The target is a type A sorting domain-containing protein of the type IX secretion system (T9SS), from an Ignavibacteria bacterium; the sequence may be one domain of it. Such domains typically mark proteins for export through that system.

Target sequence: MSIFPNPAKDLCVIRSTDGTEITSIQVYSSIGTLVLSQTPNGSEAQLDTSTLPAGVYHLSVIGPVIGHTSSRICVTP

The binder is a nanobody of 124 residues, numbered sequentially along the chain.

Starting design: QVQLQESGGGLVQAGGSLRLSCAASGRTSSVYAYGWFRQAPGKEREFVAAVSWRIGLTYYADSVKGRFTISRDNAKNTVFLQMNSLKPEDTAVYYCAGKTKNFDYNSEEYYDYWGKGTQVTVSS

The predicted pose of the binder on its target:
Amino acid sequence: MSIFPNPAKDLCVIRSTDGTEITSIQVYSSIGTLVLSQTPNGSEAQLDTSTLPAGVYHLSVIGPVIGHTSSRICVTP
Amino acid sequence: QVQLQESGGGLVQAGGSLRLSCAASGRTSSVYAYGWFRQAPGKEREFVAAVSWRIGLTYYADSVKGRFTISRDNAKNTVFLQMNSLKPEDTAVYYCAGKTKNFDYNSEEYYDYWGKGTQVTVSS
Repeated sequence: MSIFPNPAKDLCVIRSTDGTEITSIQVYSSIGTLVLSQTPNGSEAQLDTSTLPAGVYHLSVIGPVIGHTSSRICVTP
Repeated sequence: QVQLQESGGGLVQAGGSLRLSCAASGRTSSVYAYGWFRQAPGKEREFVAAVSWRIGLTYYADSVKGRFTISRDNAKNTVFLQMNSLKPEDTAVYYCAGKTKNFDYNSEEYYDYWGKGTQVTVSS
């Protein structure tokens, strides 16, 4: 799974590198507040991060093959 | 409060095109994204397309990909739905909707503001 750009300013792309499906994406603030959620259709999702304050966020990605994967993304001003 | 007014609906032959407009007024600065939903008689309302306001990311239902295009004019607070290659199954009341949170674009439960709808009828 690739996450780019990281750090992100306005846009972050999440792509399954082997083409398998992504069914859920959730982004949480450093204190655990859900700030972005998507149910993508396919192996790629584009996240609009332009309204997120600068900082570190926790990314949760779910898919039938991927399972439940966690990562960190940084959002810049 | 945000008010949404749709226009551009009507009767068109299969294979034809229509362009819907949605004019937004009121406290529009709070709106994160706008979407189009549609409801055919006897069916549940379903997602058609959405656009995020600041950077213009677009989302489409599978049934309309390649045929419909959502766009926006930030200066006029207006959202458009260009509908090409229309089919009889596209017949429905089309609703403009607006949302304040960056949650799922395809779930009507996350849309806070709704227009009254505009009828689109596609004859075979």

The site combines greasy and polar surface. On the target, L11, L36, S37, Q38, Q46 and D48 lie in strands, while D10, L34, T39, S50 and T51 lie in loops. In the starting design, CDR1 and CDR2 gather around D48, with L57 also reaching L11 and Q46. CDR3 runs along L34 to T39, and its N102 and D104 pair backbone to backbone with S37. The structures are models, and the binding effects given here, however plausible, are computed and not measured.

Each variant below starts from the best design so far. Try to answer each question before reading on.

## Variant 1: CDR1 and CDR3

Is the binder predicted to bind better or worse after Y32H + N102D? In CDR1, Y32 hydrogen-bonds to the target's D48 and packs against D48 and T51. In CDR3, N102 packs on L36, pairs with S37 through its backbone, and uses its side chain to hydrogen-bond to the backbone of D48.

Prediction: Worse, apparently. The starting design remains the best so far. The model cannot place either new side chain reliably. One likely factor is that N102D brings a negative charge close to D48, which is also acidic.

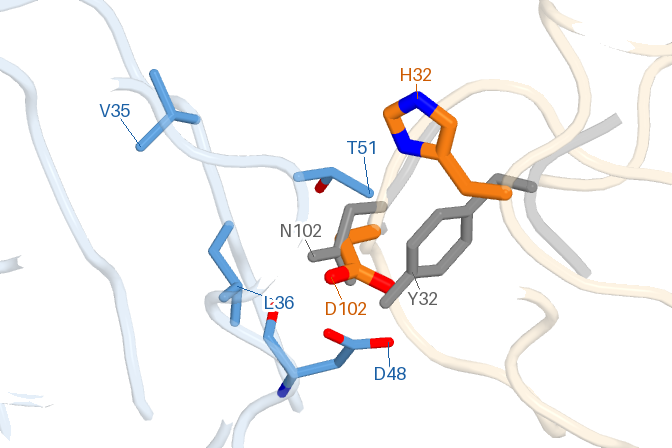
Close-up of Y32H + N102D, with the old side chains in gray, the new ones in orange, and target residues V35, L36, D48 and T51 in blue. Dashes in these pictures mark polar contacts in a single prediction; the description keeps to bonds found in a majority of the models.

## Variant 2: CDR2 and CDR3

Is S52K + I55Y + F103M something I'd regret ordering, binding-wise? S52 hydrogen-bonds to D48, I55 packs on D10 and D48, and F103 lies against L34 and L36.

Prediction: Probably; predicted binding gets worse, and the starting design is kept. None of the three new residues has a dependable modelled position, so the contacts offer no explanation. A lysine might seem a natural partner for the acidic D48, but opposite charge is evidently not enough to rescue this combination in the prediction.

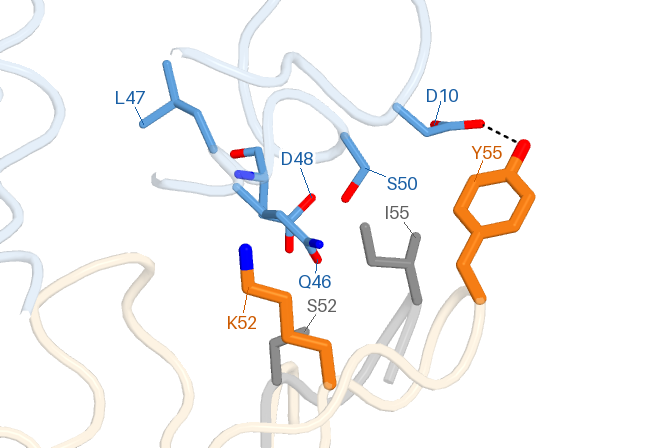
Close-up of S52K and I55Y beside target residues D10, Q46, L47, D48 and S50.

## Variant 3: neighbors in CDR2

Does R54E + I55S sacrifice predicted binding strength? R54 packs on S50 and its side chain hydrogen-bonds to that residue's backbone. Next to it, I55 covers D10 and D48.

Prediction: Yes, some strength is sacrificed, and the best design so far does not change. Neither new side chain settles into a trustworthy pose. A plausible reason is charge: R54E replaces a positive residue with a negative one in a region where the target already has D10 and D48.

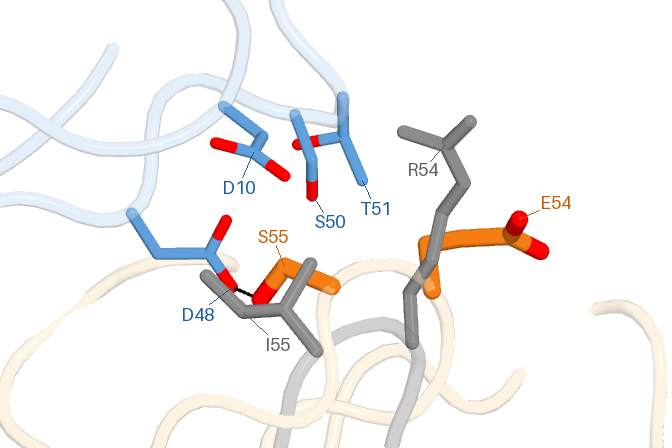
Close-up of R54E and I55S beside target residues D10, D48, S50 and T51.

## Variant 4: CDR1 and the far end of CDR3

Can you tell me whether the Y32K + N106T variant is better, worse, or the same as the best design so far in predicted binding? Y32 has the contacts with D48 and T51 described above. N106, in CDR3, only grazes T39.

Prediction: Worse. The starting design still leads. The new residues cannot be placed with confidence. Lysine could in principle attract D48, but it lacks tyrosine's flat aromatic ring, and that loss may matter more.

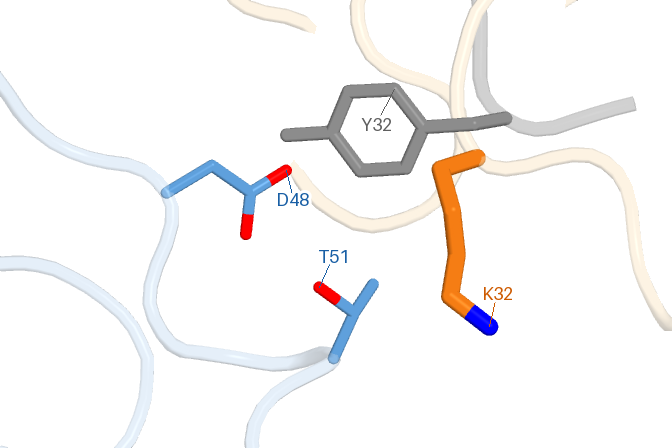
Close-up of Y32K beside target residues D48 and T51.

## Variant 5: CDR1 and CDR2

Is the V31I + S52T variant predicted to bind the target worse? V31 has no steady contact with the target. S52 hydrogen-bonds to D48.

Prediction: No, far better, and this variant becomes the best design so far. T52 keeps the hydrogen bond to D48 and now packs on it too, while I31 still has no steady contact. Elsewhere, the side chains of Y32 and N106 gain hydrogen bonds to the backbones of D48 and T39, and D104 gains one from its backbone to S37. Threonine's extra methyl group probably supplies the new packing, though the two substitutions are not separated.

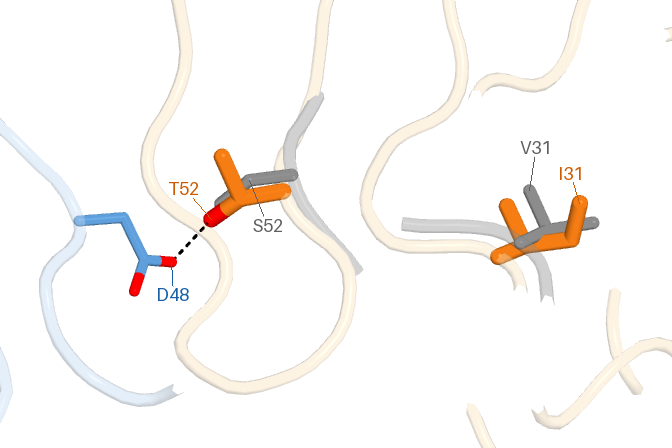
Close-up of V31I and S52T beside target residue D48.

## Variant 6: CDR2 and CDR3

Rate Y59P + N106D for predicted binding: helps, hurts, or neutral? Y59 hydrogen-bonds to Q38 and to the backbone of Q46. N106 now hydrogen-bonds to T39, both to its side chain and to its backbone.

Prediction: Hurts, by a large margin. The V31I + S52T design carries on. The model gives no reliable position for P59 or D106. Proline's side chain has no polar group, so it cannot replace the hydrogen bonds of Y59, which may explain part of the drop.

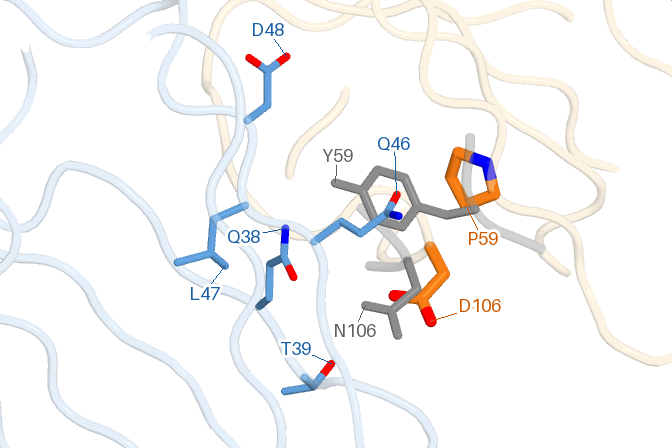
Close-up of Y59P and N106D beside target residues Q38, T39, Q46, L47 and D48.

## Variant 7: CDR2 and the middle of CDR3

Is the binder predicted to bind better or worse after Y59Q + D104Y? Y59 bonds to Q38 and Q46 as before. D104 is busier: its backbone bonds to S37, while its side chain bonds to S37 and to the backbones of Q38 and T39, and packs on Q38.

Prediction: Far worse, so the best design so far is unchanged. Neither replacement has a pose worth trusting. Tyrosine is much larger than aspartate and has no acidic group, so it is probably a poor substitute for such a well-connected side chain. Y59Q may contribute as well.

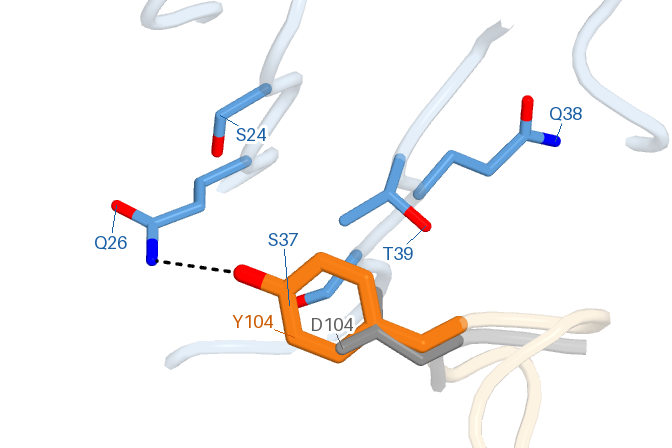
Close-up of D104Y beside target residues S24, Q26, S37, Q38 and T39.

## Variant 8: CDR1 and CDR3

Is Y32F + N102Q something I'd regret ordering, binding-wise? Y32 hydrogen-bonds to the backbone of D48 and packs on D48 and T51. N102 packs on L36, pairs with the backbone of S37, and bonds to the backbone of D48.

Prediction: Probably; predicted binding gets worse, and the variant is dropped. F32 still packs on D48 but loses T51. Q102 keeps L36 and S37, and trades its D48 bond for one to T51. N106 also loses its bond to the T39 backbone. The loss of tyrosine's hydroxyl explains the missing bond at position 32, but which change drives the overall result cannot be identified.

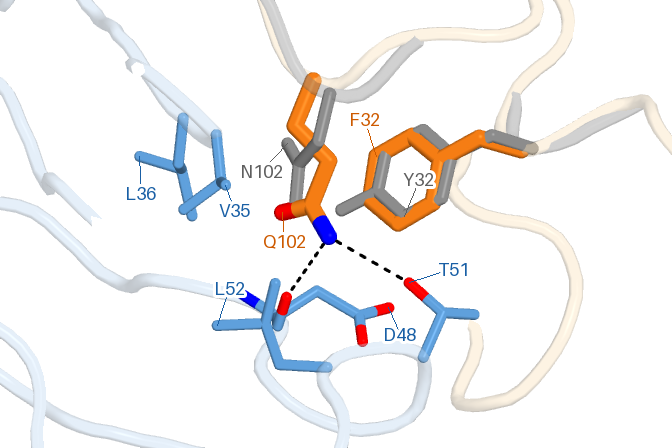
Close-up of Y32F and N102Q beside target residues V35, L36, D48, T51 and L52.

## Variant 9: CDR2 and CDR3

Does T52S + L57Y + F103Y sacrifice predicted binding strength? T52 bonds to and packs on D48. L57 packs on L11, Q46, L47 and D48, and F103 on L34, V35 and L36.

Prediction: Yes, a great deal of it, and the best design so far holds its place. The model is unsure where all three new residues sit. Tyrosine is bulkier than leucine and may not fit where L57 touches four target residues, but the trio cannot be untangled.

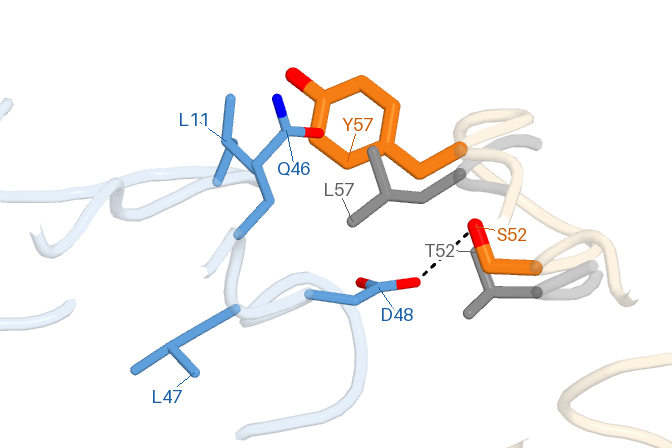
Close-up of T52S and L57Y beside target residues L11, Q46, L47 and D48.

## Variant 10: two aromatic residues

Can you tell me whether the Y32F + F103Y variant is better, worse, or the same as the best design so far in predicted binding? Y32 hydrogen-bonds to the backbone of D48 and packs on D48 and T51. F103 packs on L34, V35 and L36.

Prediction: Better, and it becomes the best design so far. F32 gives up the hydrogen bond but keeps its packing on both residues. Y103 packs on L34 alone, yet its side chain gains a hydrogen bond to the L34 backbone. Tyrosine's added hydroxyl makes that bond possible and may outweigh the lost contacts.

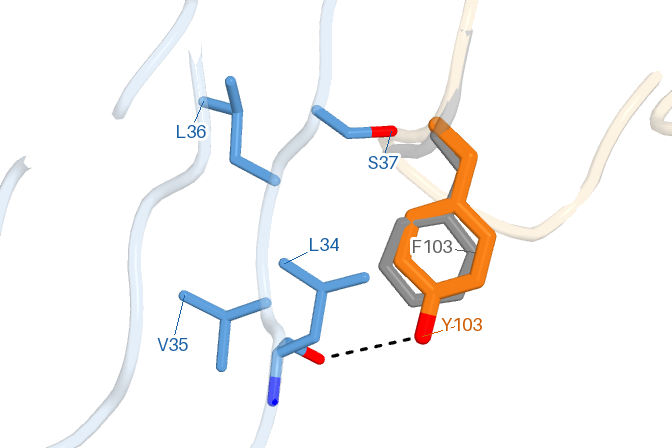
Close-up of F103Y beside target residues L34, V35, L36 and S37.

## Variant 11: CDR1 and the start of CDR3

Is the S29F + K101N + N102Q variant predicted to bind the target worse? S29 and K101 have no steady target contact. N102 packs on L36, pairs with the backbone of S37, and bonds to the backbone of D48.

Prediction: No, better, and all three substitutions are carried forward. F29 and N101 still make no steady contact. Q102 keeps L36 and S37 and exchanges its D48 bond for one to T51, while D104 loses its bond to the T39 backbone. The contacts do not clearly explain this gain, since one bond is swapped and another is lost.

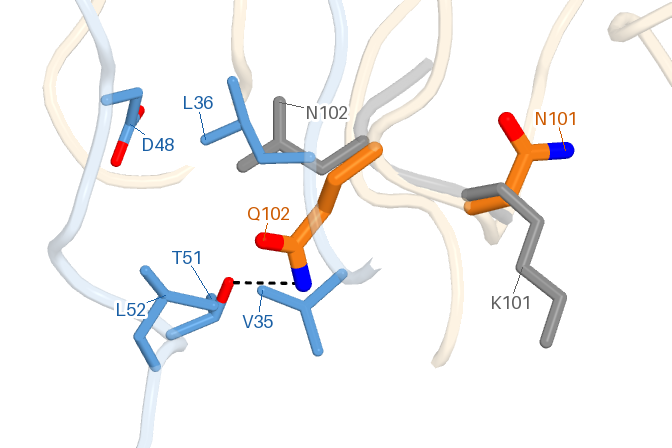
Close-up of K101N and N102Q beside target residues V35, L36, D48, T51 and L52.

## Variant 12: CDR2 and CDR3

Rate I55T + Q102N for predicted binding: helps, hurts, or neutral? I55 packs on D10 and D48. Q102 packs on L36, pairs with S37, and bonds to T51. Q102N restores the starting residue.

Prediction: Hurts, and badly; the previous design is retained. Both new side chains lack a dependable pose. Threonine is smaller and more polar than isoleucine, so it probably covers D10 and D48 less well, though Q102N may share the blame.

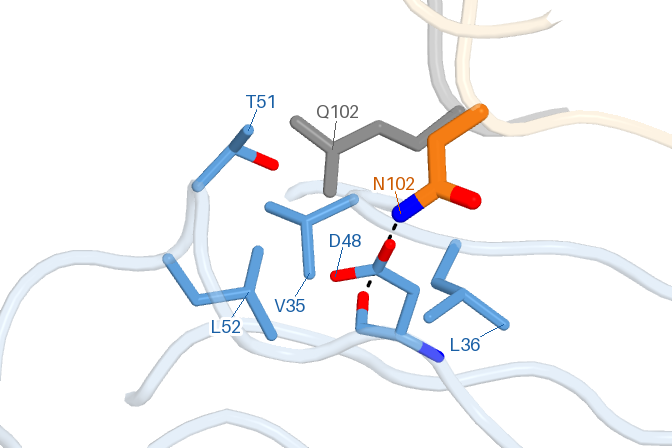
Close-up of Q102N beside target residues V35, L36, D48, T51 and L52.

## Variant 13: greasy swaps and a charge

Is the binder predicted to bind better or worse after I55L + L57I + Y105R? I55 touches D10 and D48, L57 touches L11, Q46, L47 and D48, and Y105 packs on Q38.

Prediction: Far worse, so nothing is carried forward. No new residue is placed convincingly. Leucine and isoleucine are similarly greasy but branch differently, so shape may matter here. Y105R also replaces an aromatic ring with a charged chain, and the effects cannot be separated.

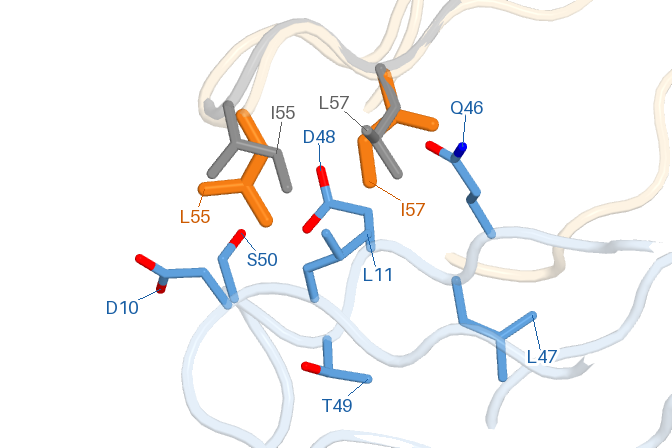
Close-up of I55L and L57I, laid onto the earlier design's pose, beside target residues D10, L11, Q46, L47, D48, T49 and S50.

## Variant 14: aromatic residues in CDR3

Is Y103H + Y105W something I'd regret ordering, binding-wise? Y103 packs on L34, V35 and L36 and hydrogen-bonds to the L34 backbone. Y105 packs on Q38.

Prediction: Probably; predicted binding gets far worse, and the best design so far stands. H103 keeps the packing but bonds to S37 instead of L34, and W105 still packs on Q38. D104 regains a bond to the T39 backbone. However, Q102 loses its backbone pairing with S37, and D104 loses two of its bonds there. This weakened hold on S37 is the likeliest reason.

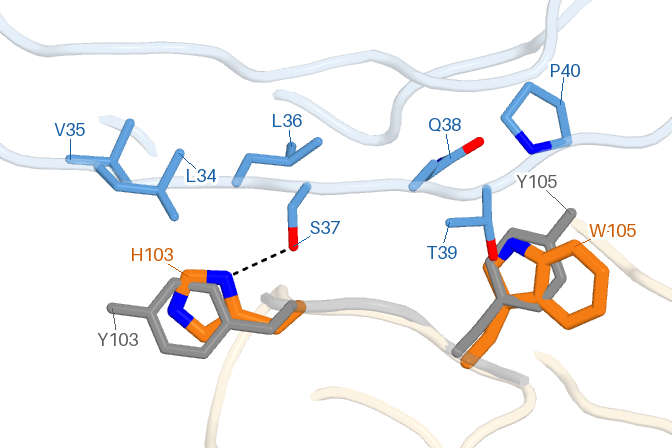
Close-up of Y103H and Y105W beside target residues L34, V35, L36, S37, Q38, T39 and P40.

## Variant 15: CDR2 and CDR3

Does L57N + N106S sacrifice predicted binding strength? L57 packs on L11, Q46, L47 and D48. The side chain of N106 bonds to the backbone of T39.

Prediction: Yes, heavily, and the variant is set aside. Neither residue can be positioned with confidence. Asparagine is polar and a poor match for the greasy L11 and L47, which may explain much of the loss.

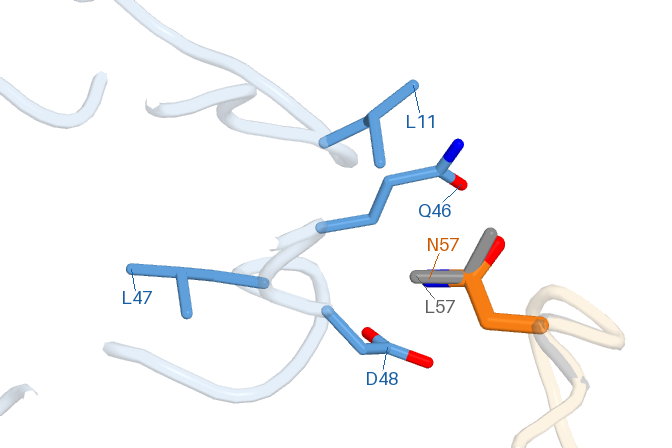
Close-up of L57N, laid onto the earlier design's pose, beside target residues L11, Q46, L47 and D48.

## Variant 16: CDR2 and CDR3

Can you tell me whether the R54M + Y59R + Y103F variant is better, worse, or the same as the best design so far in predicted binding? R54 bonds to the backbone of S50, Y59 to Q38 and the backbone of Q46, and Y103 to the backbone of L34 while packing on L34, V35 and L36.

Prediction: Far worse. The best design so far survives again. All three new side chains are poorly resolved in the model. Methionine and phenylalanine lack the polar groups that R54 and Y103 use for hydrogen bonds, a plausible cause, with Y59R adding its own uncertainty.

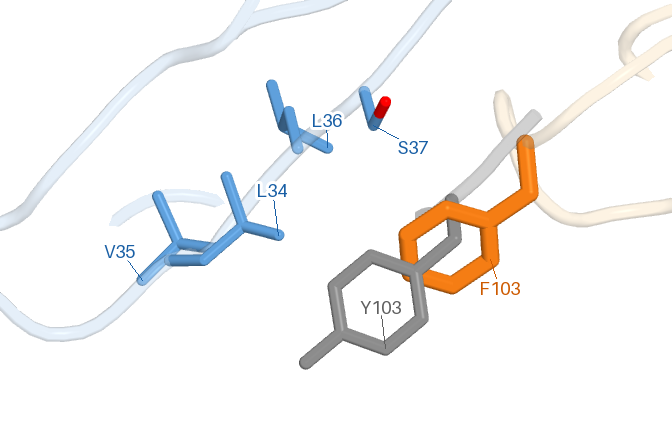
Close-up of Y103F beside target residues L34, V35, L36 and S37.

## Variant 17: CDR2 and CDR3

Is the L57I + Q102N + D104S variant predicted to bind the target worse? L57 packs on L11, Q46, L47 and D48. Q102 packs on L36, pairs with S37, and bonds to T51. D104 bonds to S37, T39 and the backbone of Q38, and packs on Q38.

Prediction: Yes, far worse, so the variant is not adopted. I57 loses L47, and N102 loses T51. S104 keeps its backbone pairing with S37 and bonds to T39, but loses its other S37 bonds and all contact with Q38. Y103 also loses its bond to L34. Serine is shorter than aspartate and uncharged, which probably limits what it can hold.

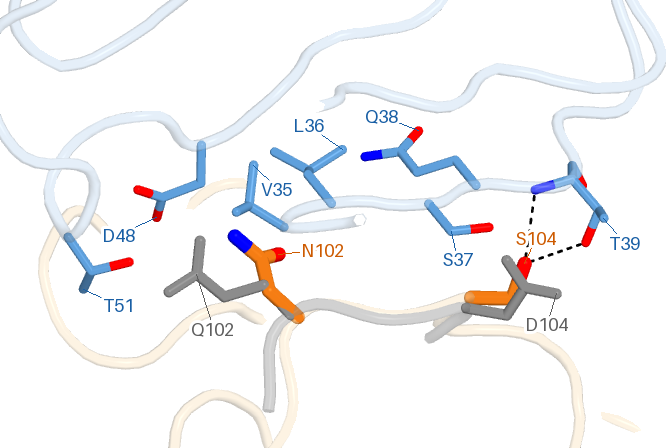
Close-up of Q102N and D104S beside target residues V35, L36, S37, Q38, T39, D48 and T51.

## The design that comes out ahead

The best design overall is the one from variant 11. It carries S29F, V31I, Y32F, S52T, K101N, N102Q and F103Y, and is predicted to bind far better than the starting design.

Final design: QVQLQESGGGLVQAGGSLRLSCAASGRTFSIFAYGWFRQAPGKEREFVAAVTWRIGLTYYADSVKGRFTISRDNAKNTVFLQMNSLKPEDTAVYYCAGKTNQYDYNSEEYYDYWGKGTQVTVSS

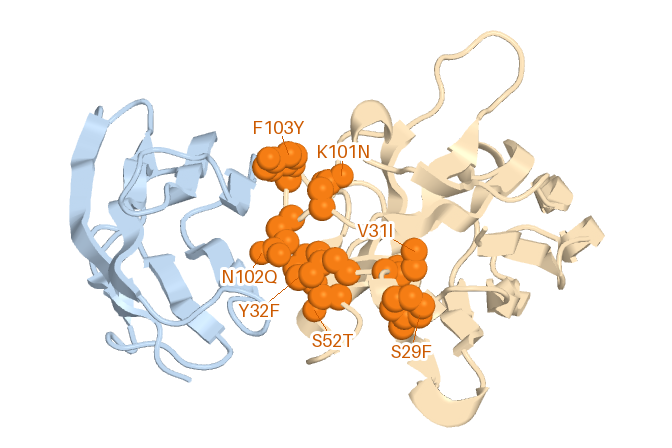
The whole final complex, with the target in pale blue, the binder in pale orange, and the side chains that differ from the starting design as orange spheres.

## What this target wants from a binder

Around the target's D48, the predictions favor an aromatic residue at 32 and threonine at 52. Phenylalanine at 32 appears in both a better and a worse variant, so its value may depend on its company; histidine and lysine appear only in worse ones. Position 55 favors isoleucine and position 57 leucine, facing D10, L11, Q46, L47 and D48. Every replacement tried there, even a similar greasy one, belongs to a losing variant. R54, bonding to the S50 backbone, and Y59, bonding to Q38 and Q46, also look worth keeping.

Along L34 to T39, CDR3 appears to need its backbone pairing with S37. Position 102 seems to suit a polar, uncharged side chain: glutamine is in the final design, but its advantage over asparagine is never isolated. Tyrosine at 103 can both pack on L34 and bond to its backbone. D104 is the best-connected residue in CDR3, and both replacements tried, tyrosine and serine, come with large predicted losses. Y105 against Q38 and N106 against T39 are also best left alone on present evidence.

What the predictions advise against, then, is added negative charge near D10 and D48, polar residues in place of I55 or L57, and changes that loosen the hold on S37. Nearly all these lessons come from substitutions made together, so each is a reasonable first guess and not a settled rule.